The target was the UPF0250 protein TVNIR_2198 from Thioalkalivibrio.

Target sequence: MTDEGDTLLKFPCRFPIKVMGEAHPELFAAVESAIAQHVPDRDSVEVVRRPSRAGNYVGVTITLTATSQAQLDALYQALQRCSRVRMVL

Starting minibinder: MDLKELVELMRSKGFSEEFVSLFKKVYEEMDEDDGEIIEDLLNLPDEEVSYQVKKANKLIKNR

Backbone model:
């Protein structure tokens, strides 16, 4: 039984979560905390940071082997709780 | 791409007006040298785009 309102993702899959926000230690800490809470094998996760040209903002792409929609939902919710995180996709 | 084109792109992908409004606010806060980072956010793989749009729309309602 599939949820018709959800994406067509098939698990497991490599999935990139894109975070954009203020270039601040709190953002980076929130990223690592979200991974630690919800991804058992940290070594399977790739994190790429791209600071903006002026350095005030950063894009962070978290690529993981997602195992369920529930796991992805939990990661998005954890990231959104950080005020330095301005947008998550 | 300018802001008008980005807004049209977001709408065509199904992003909510609440998400578009937040994107515009954050975009307008950025200096020219920062702006490319938010534009890169919209570079979404086709196979994940509908999930990412639905998730973003839901999260904005909860902020």

All structures and changes in binding described here were computational predictions, with nothing measured at the bench.

The first trial changed the starting design by Asn43Ala, in helix 3, where the asparagine had made a backbone hydrogen bond to the target's Lys18. The calculation disfavored it, and the starting design remained the template. Alanine only grazed Lys18, and the binder's Leu22, Asp33 and Ile38 also lost contacts, suggesting that the asparagine had helped seat the surrounding interface.

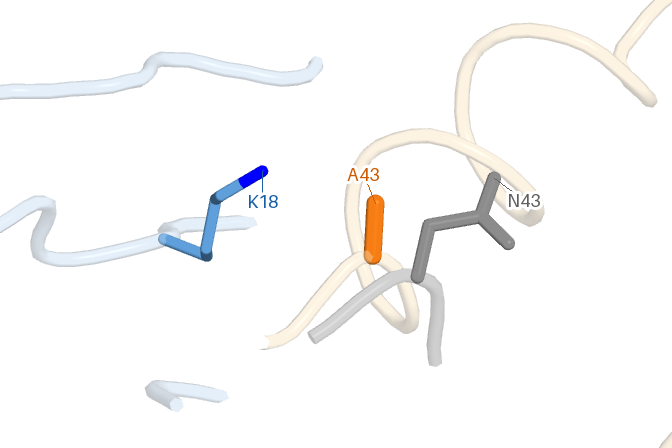
Asn43Ala is shown with the old side chain in gray, the new one in orange and the target's Lys18 in blue. In every panel, a dashed line is a polar contact in that particular model; some don't hold up in repeat predictions, and the text doesn't count them.

Trial 2 tested Gln52Ile in helix 4. The glutamine had rested on the target's Phe15 and hydrogen-bonded to the backbone of its Pro16. The modelled interface improved, and Ile52 entered the template. Isoleucine gave up the hydrogen bond but kept Phe15 and reached the target's Leu89. A branched hydrocarbon probably suited these nonpolar neighbors better than an amide did.

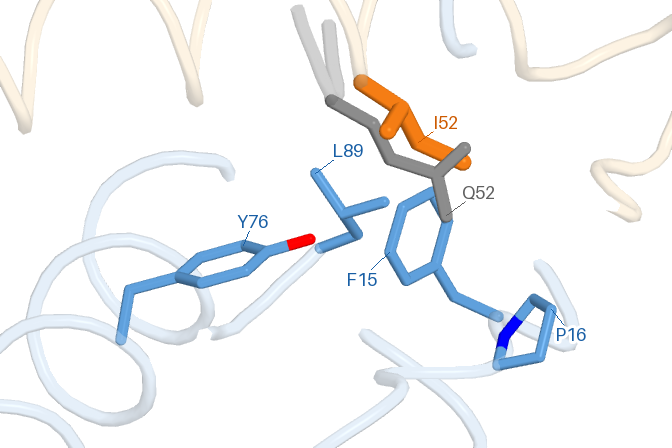
Gln52Ile is shown with the target's Phe15, Pro16, Tyr76 and Leu89.

Trial 3 combined Asp31Phe, in the loop before helix 3, with Leu42Phe, within that helix. Asp31 had lacked a lasting partner, and Leu42 had just brushed the target's Leu89. The pair was predicted to diminish binding and was dropped. Phe31 settled on the target's Met20 while Phe42 found no regular contact, and the binder shifted, breaking the backbone hydrogen bonds from its Asp33 to the target's Arg53 and Ala54. That loss may have outweighed the new packing.

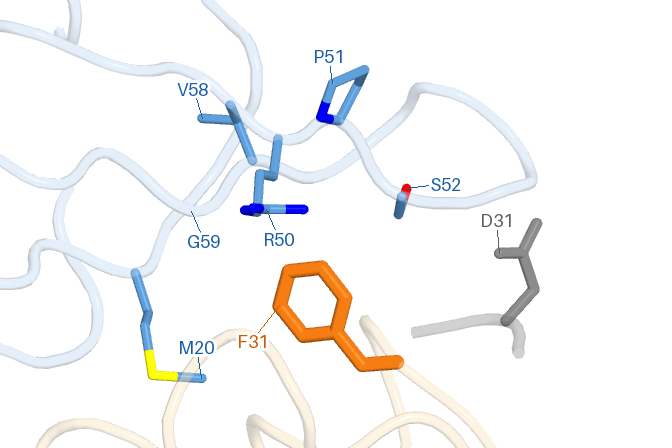
Asp31Phe is shown near the target's Met20, Arg50 and Val58, with the old binder laid onto the new pose.

In trial 4, Glu29Asp shortened a helix 2 side chain that had formed a salt bridge with the target's Arg86. The variant was inferior by the score, so the template stood. The bridge survived, but contacts from the binder's Asp33 and Asp34 to the target's Ala54 and Asn56 were rearranged or lost. Holding the bridge with a shorter reach may have strained the fit nearby.

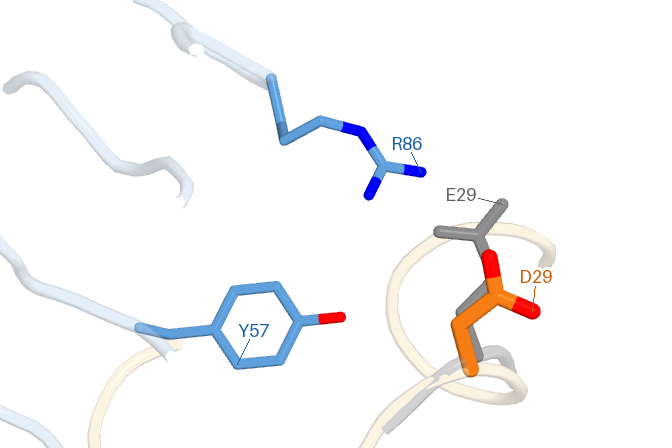
Glu29Asp is shown with the target's Tyr57 and Arg86.

Trial 5 paired Phe19Val in helix 2 with Leu59His in helix 4. Phe19 had lain against the target's Met87 and Leu89, and Leu59 against its Tyr76. The modelled interface deteriorated sharply, and neither change was kept. Valine no longer held contact with the target, and histidine only skimmed its Gln80. Lost hydrophobic packing was the likely cause, though the cost could not be divided between the two sites.

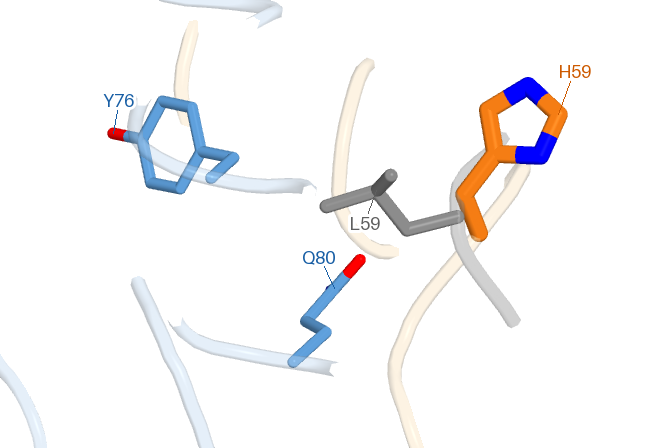
Leu59His is shown with the target's Tyr76 and Gln80.

Trial 6 made Asp40Ala in helix 3, where the aspartate had a salt bridge to the target's Arg50 and a backbone hydrogen bond to its Lys18. The predicted effect was negative, and Asp40 stayed. Alanine made neither interaction, and the binder moved, losing the backbone bonds from its Asp33 to the target. In this pose, the acid seemed to help position helix 3 against the basic residues.

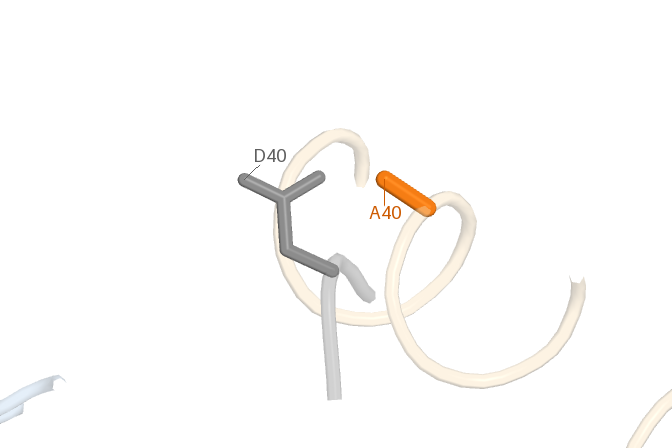
Asp40Ala is shown with the old binder laid onto the new pose and no target residue close enough to draw.

Trial 7 brought together Phe15Lys, in the loop before helix 2, and Leu59Met. The binder's Phe15 had leaned on the target's Leu89, and Leu59 on its Tyr76. The calculation strongly disfavored the pair, leaving the template unchanged. The binder could not be placed reliably, so no new contacts could be read. Putting a charge beside a hydrophobic patch was a plausible cause, but the methionine could also have contributed.

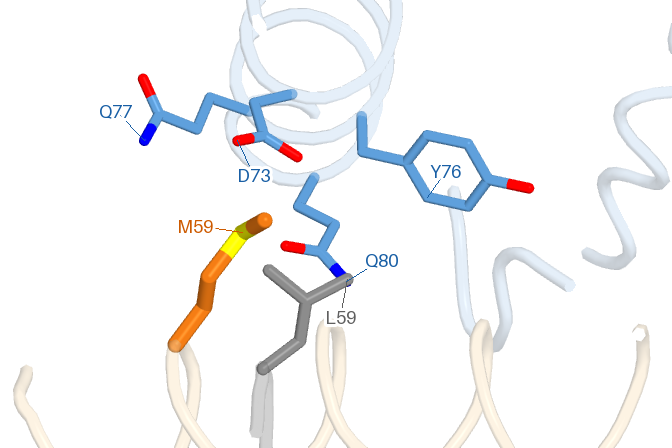
Leu59Met is shown with the target's Asp73, Tyr76, Gln77 and Gln80.

Trial 8 tested Ile37Glu in helix 3 with Glu48Ile in helix 4. Ile37 had nestled among the target's Met20, Arg50, Ser52, Val58 and Gly59, while Glu48 had touched its Phe15. Together they were predicted to boost binding, and both joined the template. In a shifted pose, Glu37 formed salt bridges with the target's Lys18 and Arg50, and Ile48 stayed on Phe15. The binder's Asp34 also paired with Lys18, and its Glu29 moved from the target's Arg86 to Tyr57. Either an acid facing basic residues or a hydrocarbon facing an aromatic ring could have supplied the gain.

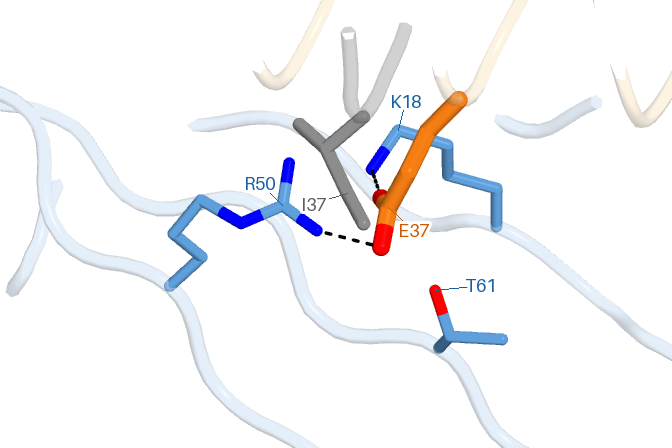
Ile37Glu is shown with the target's Lys18, Arg50 and Thr61, the old binder being laid onto the new pose.

In trial 9, Glu29Leu in helix 2 accompanied Lys54Ser in helix 4. Glu29 had rested on the target's Tyr57, and Lys54 had formed a salt bridge with its Asp6. The predicted effect was about neutral, and the template was retained. Leucine kept the contact with Tyr57, whereas serine let go of Asp6. Either both changes mattered little or their effects cancelled.

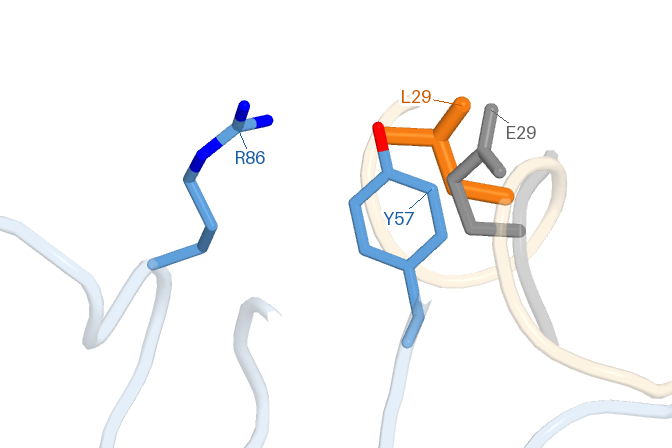
Glu29Leu is shown with the target's Tyr57 and Arg86.

Trial 10 made Asp40Glu, at a helix 3 position that no longer had a stable target partner. It was inferior by the score and was discarded. Glutamate found no partner either, so its own contacts did not explain the result. The effect may have been indirect, since the binder's Asp34 and Lys54 lost their salt bridges to the target's Lys18 and Asp6, respectively.

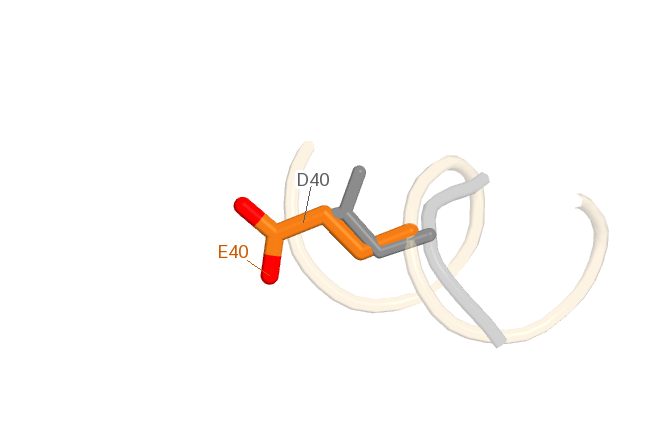
Asp40Glu is shown with no target residue near enough to draw.

Trial 11 combined Glu37Gln and Ile38Asp in helix 3 with Lys54Asn in helix 4. Glu37 had bridged the target's Lys18 and Arg50, Ile38 had lain against its Lys18 and Leu89, and Lys54 had paired with its Asp6. The modelled interface deteriorated, and all three were dropped. Gln37 merely touched Arg50, Asp38 formed a salt bridge with Lys18, and Asn54 disengaged. The new bridge apparently could not repay the lost charge pairs and nonpolar packing.

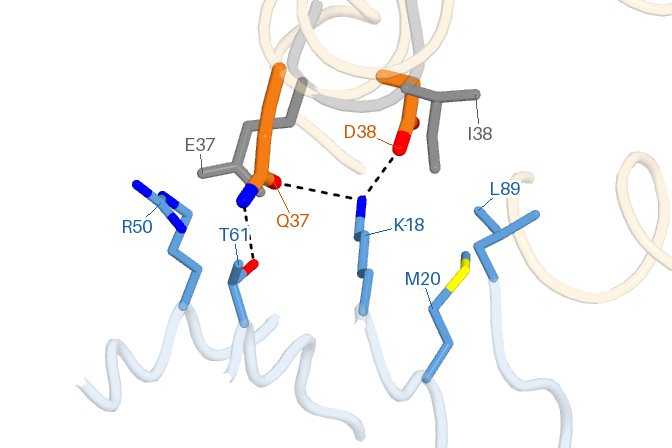
Glu37Gln and Ile38Asp are shown with the target's Lys18, Met20, Arg50, Thr61 and Leu89.

Trial 12 tried Glu29Leu again, now with Lys58Glu and Leu59Tyr in helix 4. Glu29 had contacted the target's Tyr57, Lys58 had grazed its Met1, and Leu59 had sat against its Tyr76 and Gln80. The calculation favored this variant, which became the template. Leu29 remained on Tyr57, Tyr59 lay against Gln80, and Glu58 had no persistent contact. Elsewhere, the binder's Val26 reached the target's Arg86, and its Asp33 gained a salt bridge to the target's Arg53. These adjustments may have helped, but no single change could be credited.

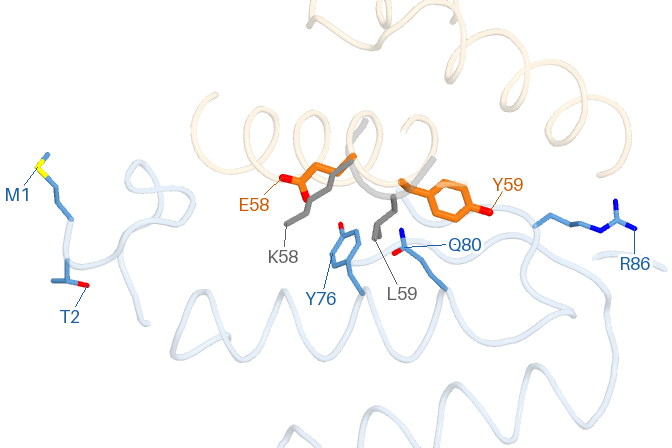
Leu59Tyr and Lys58Glu are shown with the target's Met1, Tyr76, Gln80 and Arg86.

In trial 13, Asp34Ala replaced a helix 3 acid that had formed salt bridges with the target's Lys18 and Arg50. Predicted binding hardly moved, and the template kept Asp34. Alanine made no lasting contact, and neighboring Asp33 also lost interactions. The binder's Glu37 still bridged the same basic residues, which may have made the second acid dispensable.

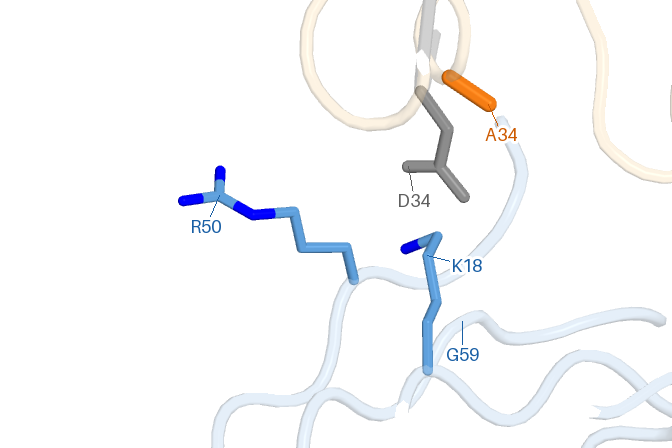
Asp34Ala is shown with the target's Lys18, Arg50 and Gly59.

Trial 14 paired Ile38Met in helix 3 with Ser50Ala in helix 4. Ile38 had rested on the target's Lys18, and Ser50 had lightly touched its Asp6 and Leu8. The variant was about level by the score and was not adopted. Methionine kept Lys18 and added the target's Leu89, while alanine had no regular partner. The extra nonpolar contact seemed to offer little net benefit.

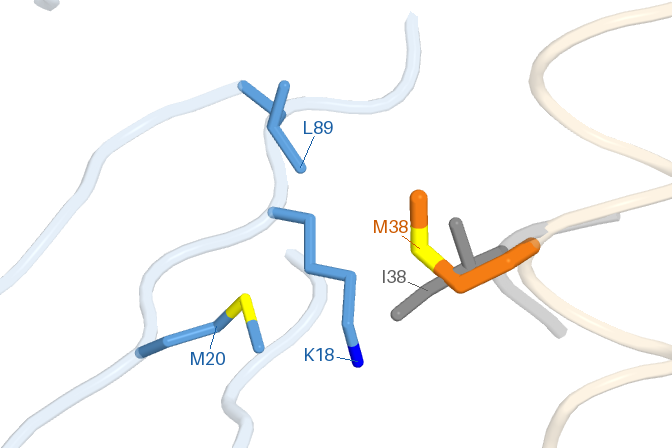
Ile38Met is shown with the target's Lys18, Met20 and Leu89.

Trial 15 joined Phe19Ala in helix 2 with two reversions, Leu29Glu and Glu37Ile. Phe19 had covered the target's Met87 and Leu89, and Leu29 its Tyr57; Glu37 had bridged its Lys18 and Arg50 and hydrogen-bonded to its Thr61. The predicted effect was strongly negative, and the template stood. Ala19 lost contact and the binder shifted, with Glu29 returning to the target's Arg86 and Ile37 to the surface around its Met20. As in trial 5, a large decline accompanied the removal of the Phe19 ring, which suggested its importance without isolating it.

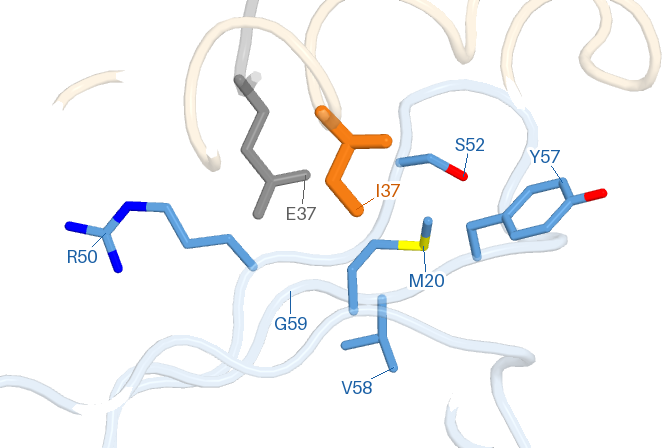
Glu37Ile is shown near the target's Met20, Arg50, Ser52 and Tyr57, with the old binder laid onto the new pose.

Trial 16 made Leu41Val in helix 3. This leucine, closely packed in the starting design, by now only brushed the target's Lys18. The calculation showed no clear preference, so Leu41 stayed. Valine made a glancing contact with the target's Leu89, consistent with a position that had become peripheral.

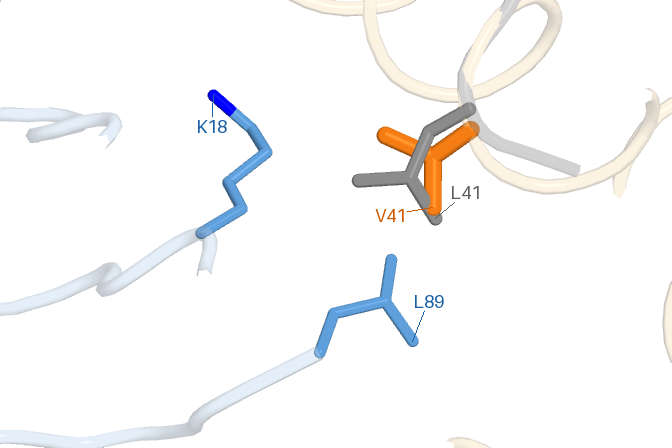
Leu41Val is shown with the target's Lys18 and Leu89.

In trial 17, Ser12Lys in helix 1 came with the reversion Tyr59Leu. Ser12 had no consistent target contact, and Tyr59 had lain on the target's Gln80. Predicted binding was essentially unchanged, and neither was carried forward. Lys12 remained unengaged, while leucine touched both Tyr76 and Gln80 of the target. Either side chain thus appeared acceptable at position 59, making tyrosine alone a doubtful explanation for trial 12.

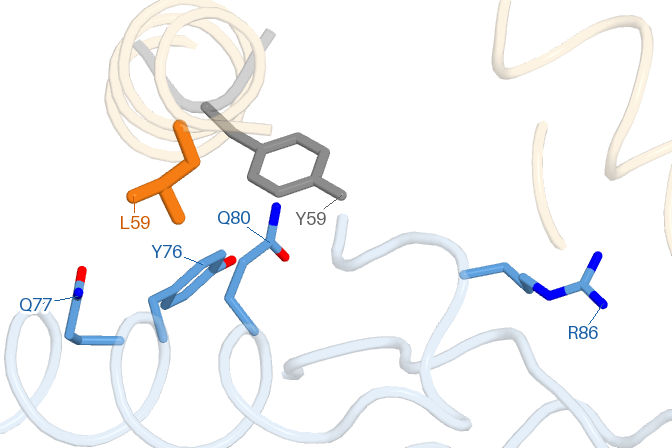
Tyr59Leu is shown with the target's Tyr76, Gln77, Gln80 and Arg86.

Trial 18 repeated Asp40Glu on the newer template, where Asp40 still lacked a stable partner. This time the predicted effect was about neutral, and the template was retained. Glutamate again stayed unengaged, although the binder's Asp33 lost its salt bridge to the target's Arg53. The contrast with trial 10 suggested that the cost of this change depended on the surrounding design.

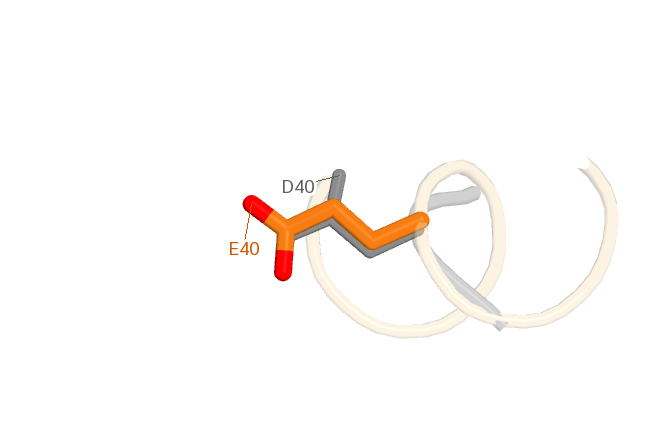
Asp40Glu is shown without target residues, none being close enough to draw.

The best design was therefore that of trial 12, carrying Glu29Leu, Ile37Glu, Glu48Ile, Gln52Ile, Lys58Glu and Leu59Tyr. It was far superior to the start by the score, and its interface was predicted with confidence.

Final sequence: MDLKELVELMRSKGFSEEFVSLFKKVYELMDEDDGEEIEDLLNLPDEIVSYIVKKANEYIKNR

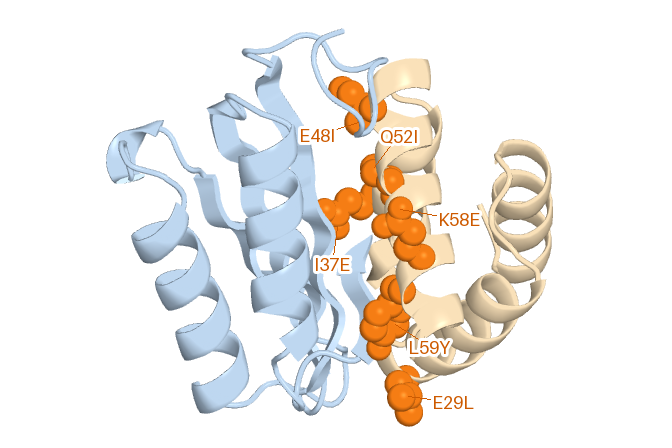
The whole final complex is shown with the target in pale blue, the binder in pale orange and side chains that differ from the start as orange spheres.

Overall, the predictions favored hydrophobic cover for the target's strand residues Met20, Tyr57, Met87 and Leu89, supplied by the binder's Phe15 and by Phe19, Leu22, Phe23, Val26, Leu29 and Met30 of helix 2. They also favored nonpolar side chains against the target's Phe15, here Ile48 and Ile52, the latter being the only gain traced to a single change. Also on helix 4, Tyr51 and Lys55 engaged the target's Asp73 and Tyr76, though neither was varied, and position 59 accepted leucine or tyrosine. Opposite the target's Lys18 and Arg50, the preferred designs presented an acid at binder position 37, with Asp34 apparently optional and a nonpolar residue at 38.

The calculations argued against variants that shrank the binder's Phe19 or put a charge in place of its Phe15, although these changes always came with others. They also disfavored paired phenylalanines at 31 and 42, and the combination that moved the acid from 37 to 38. Results at binder positions 29, 40 and 43 called for more caution, since the contacts there changed as the binder settled into its later pose.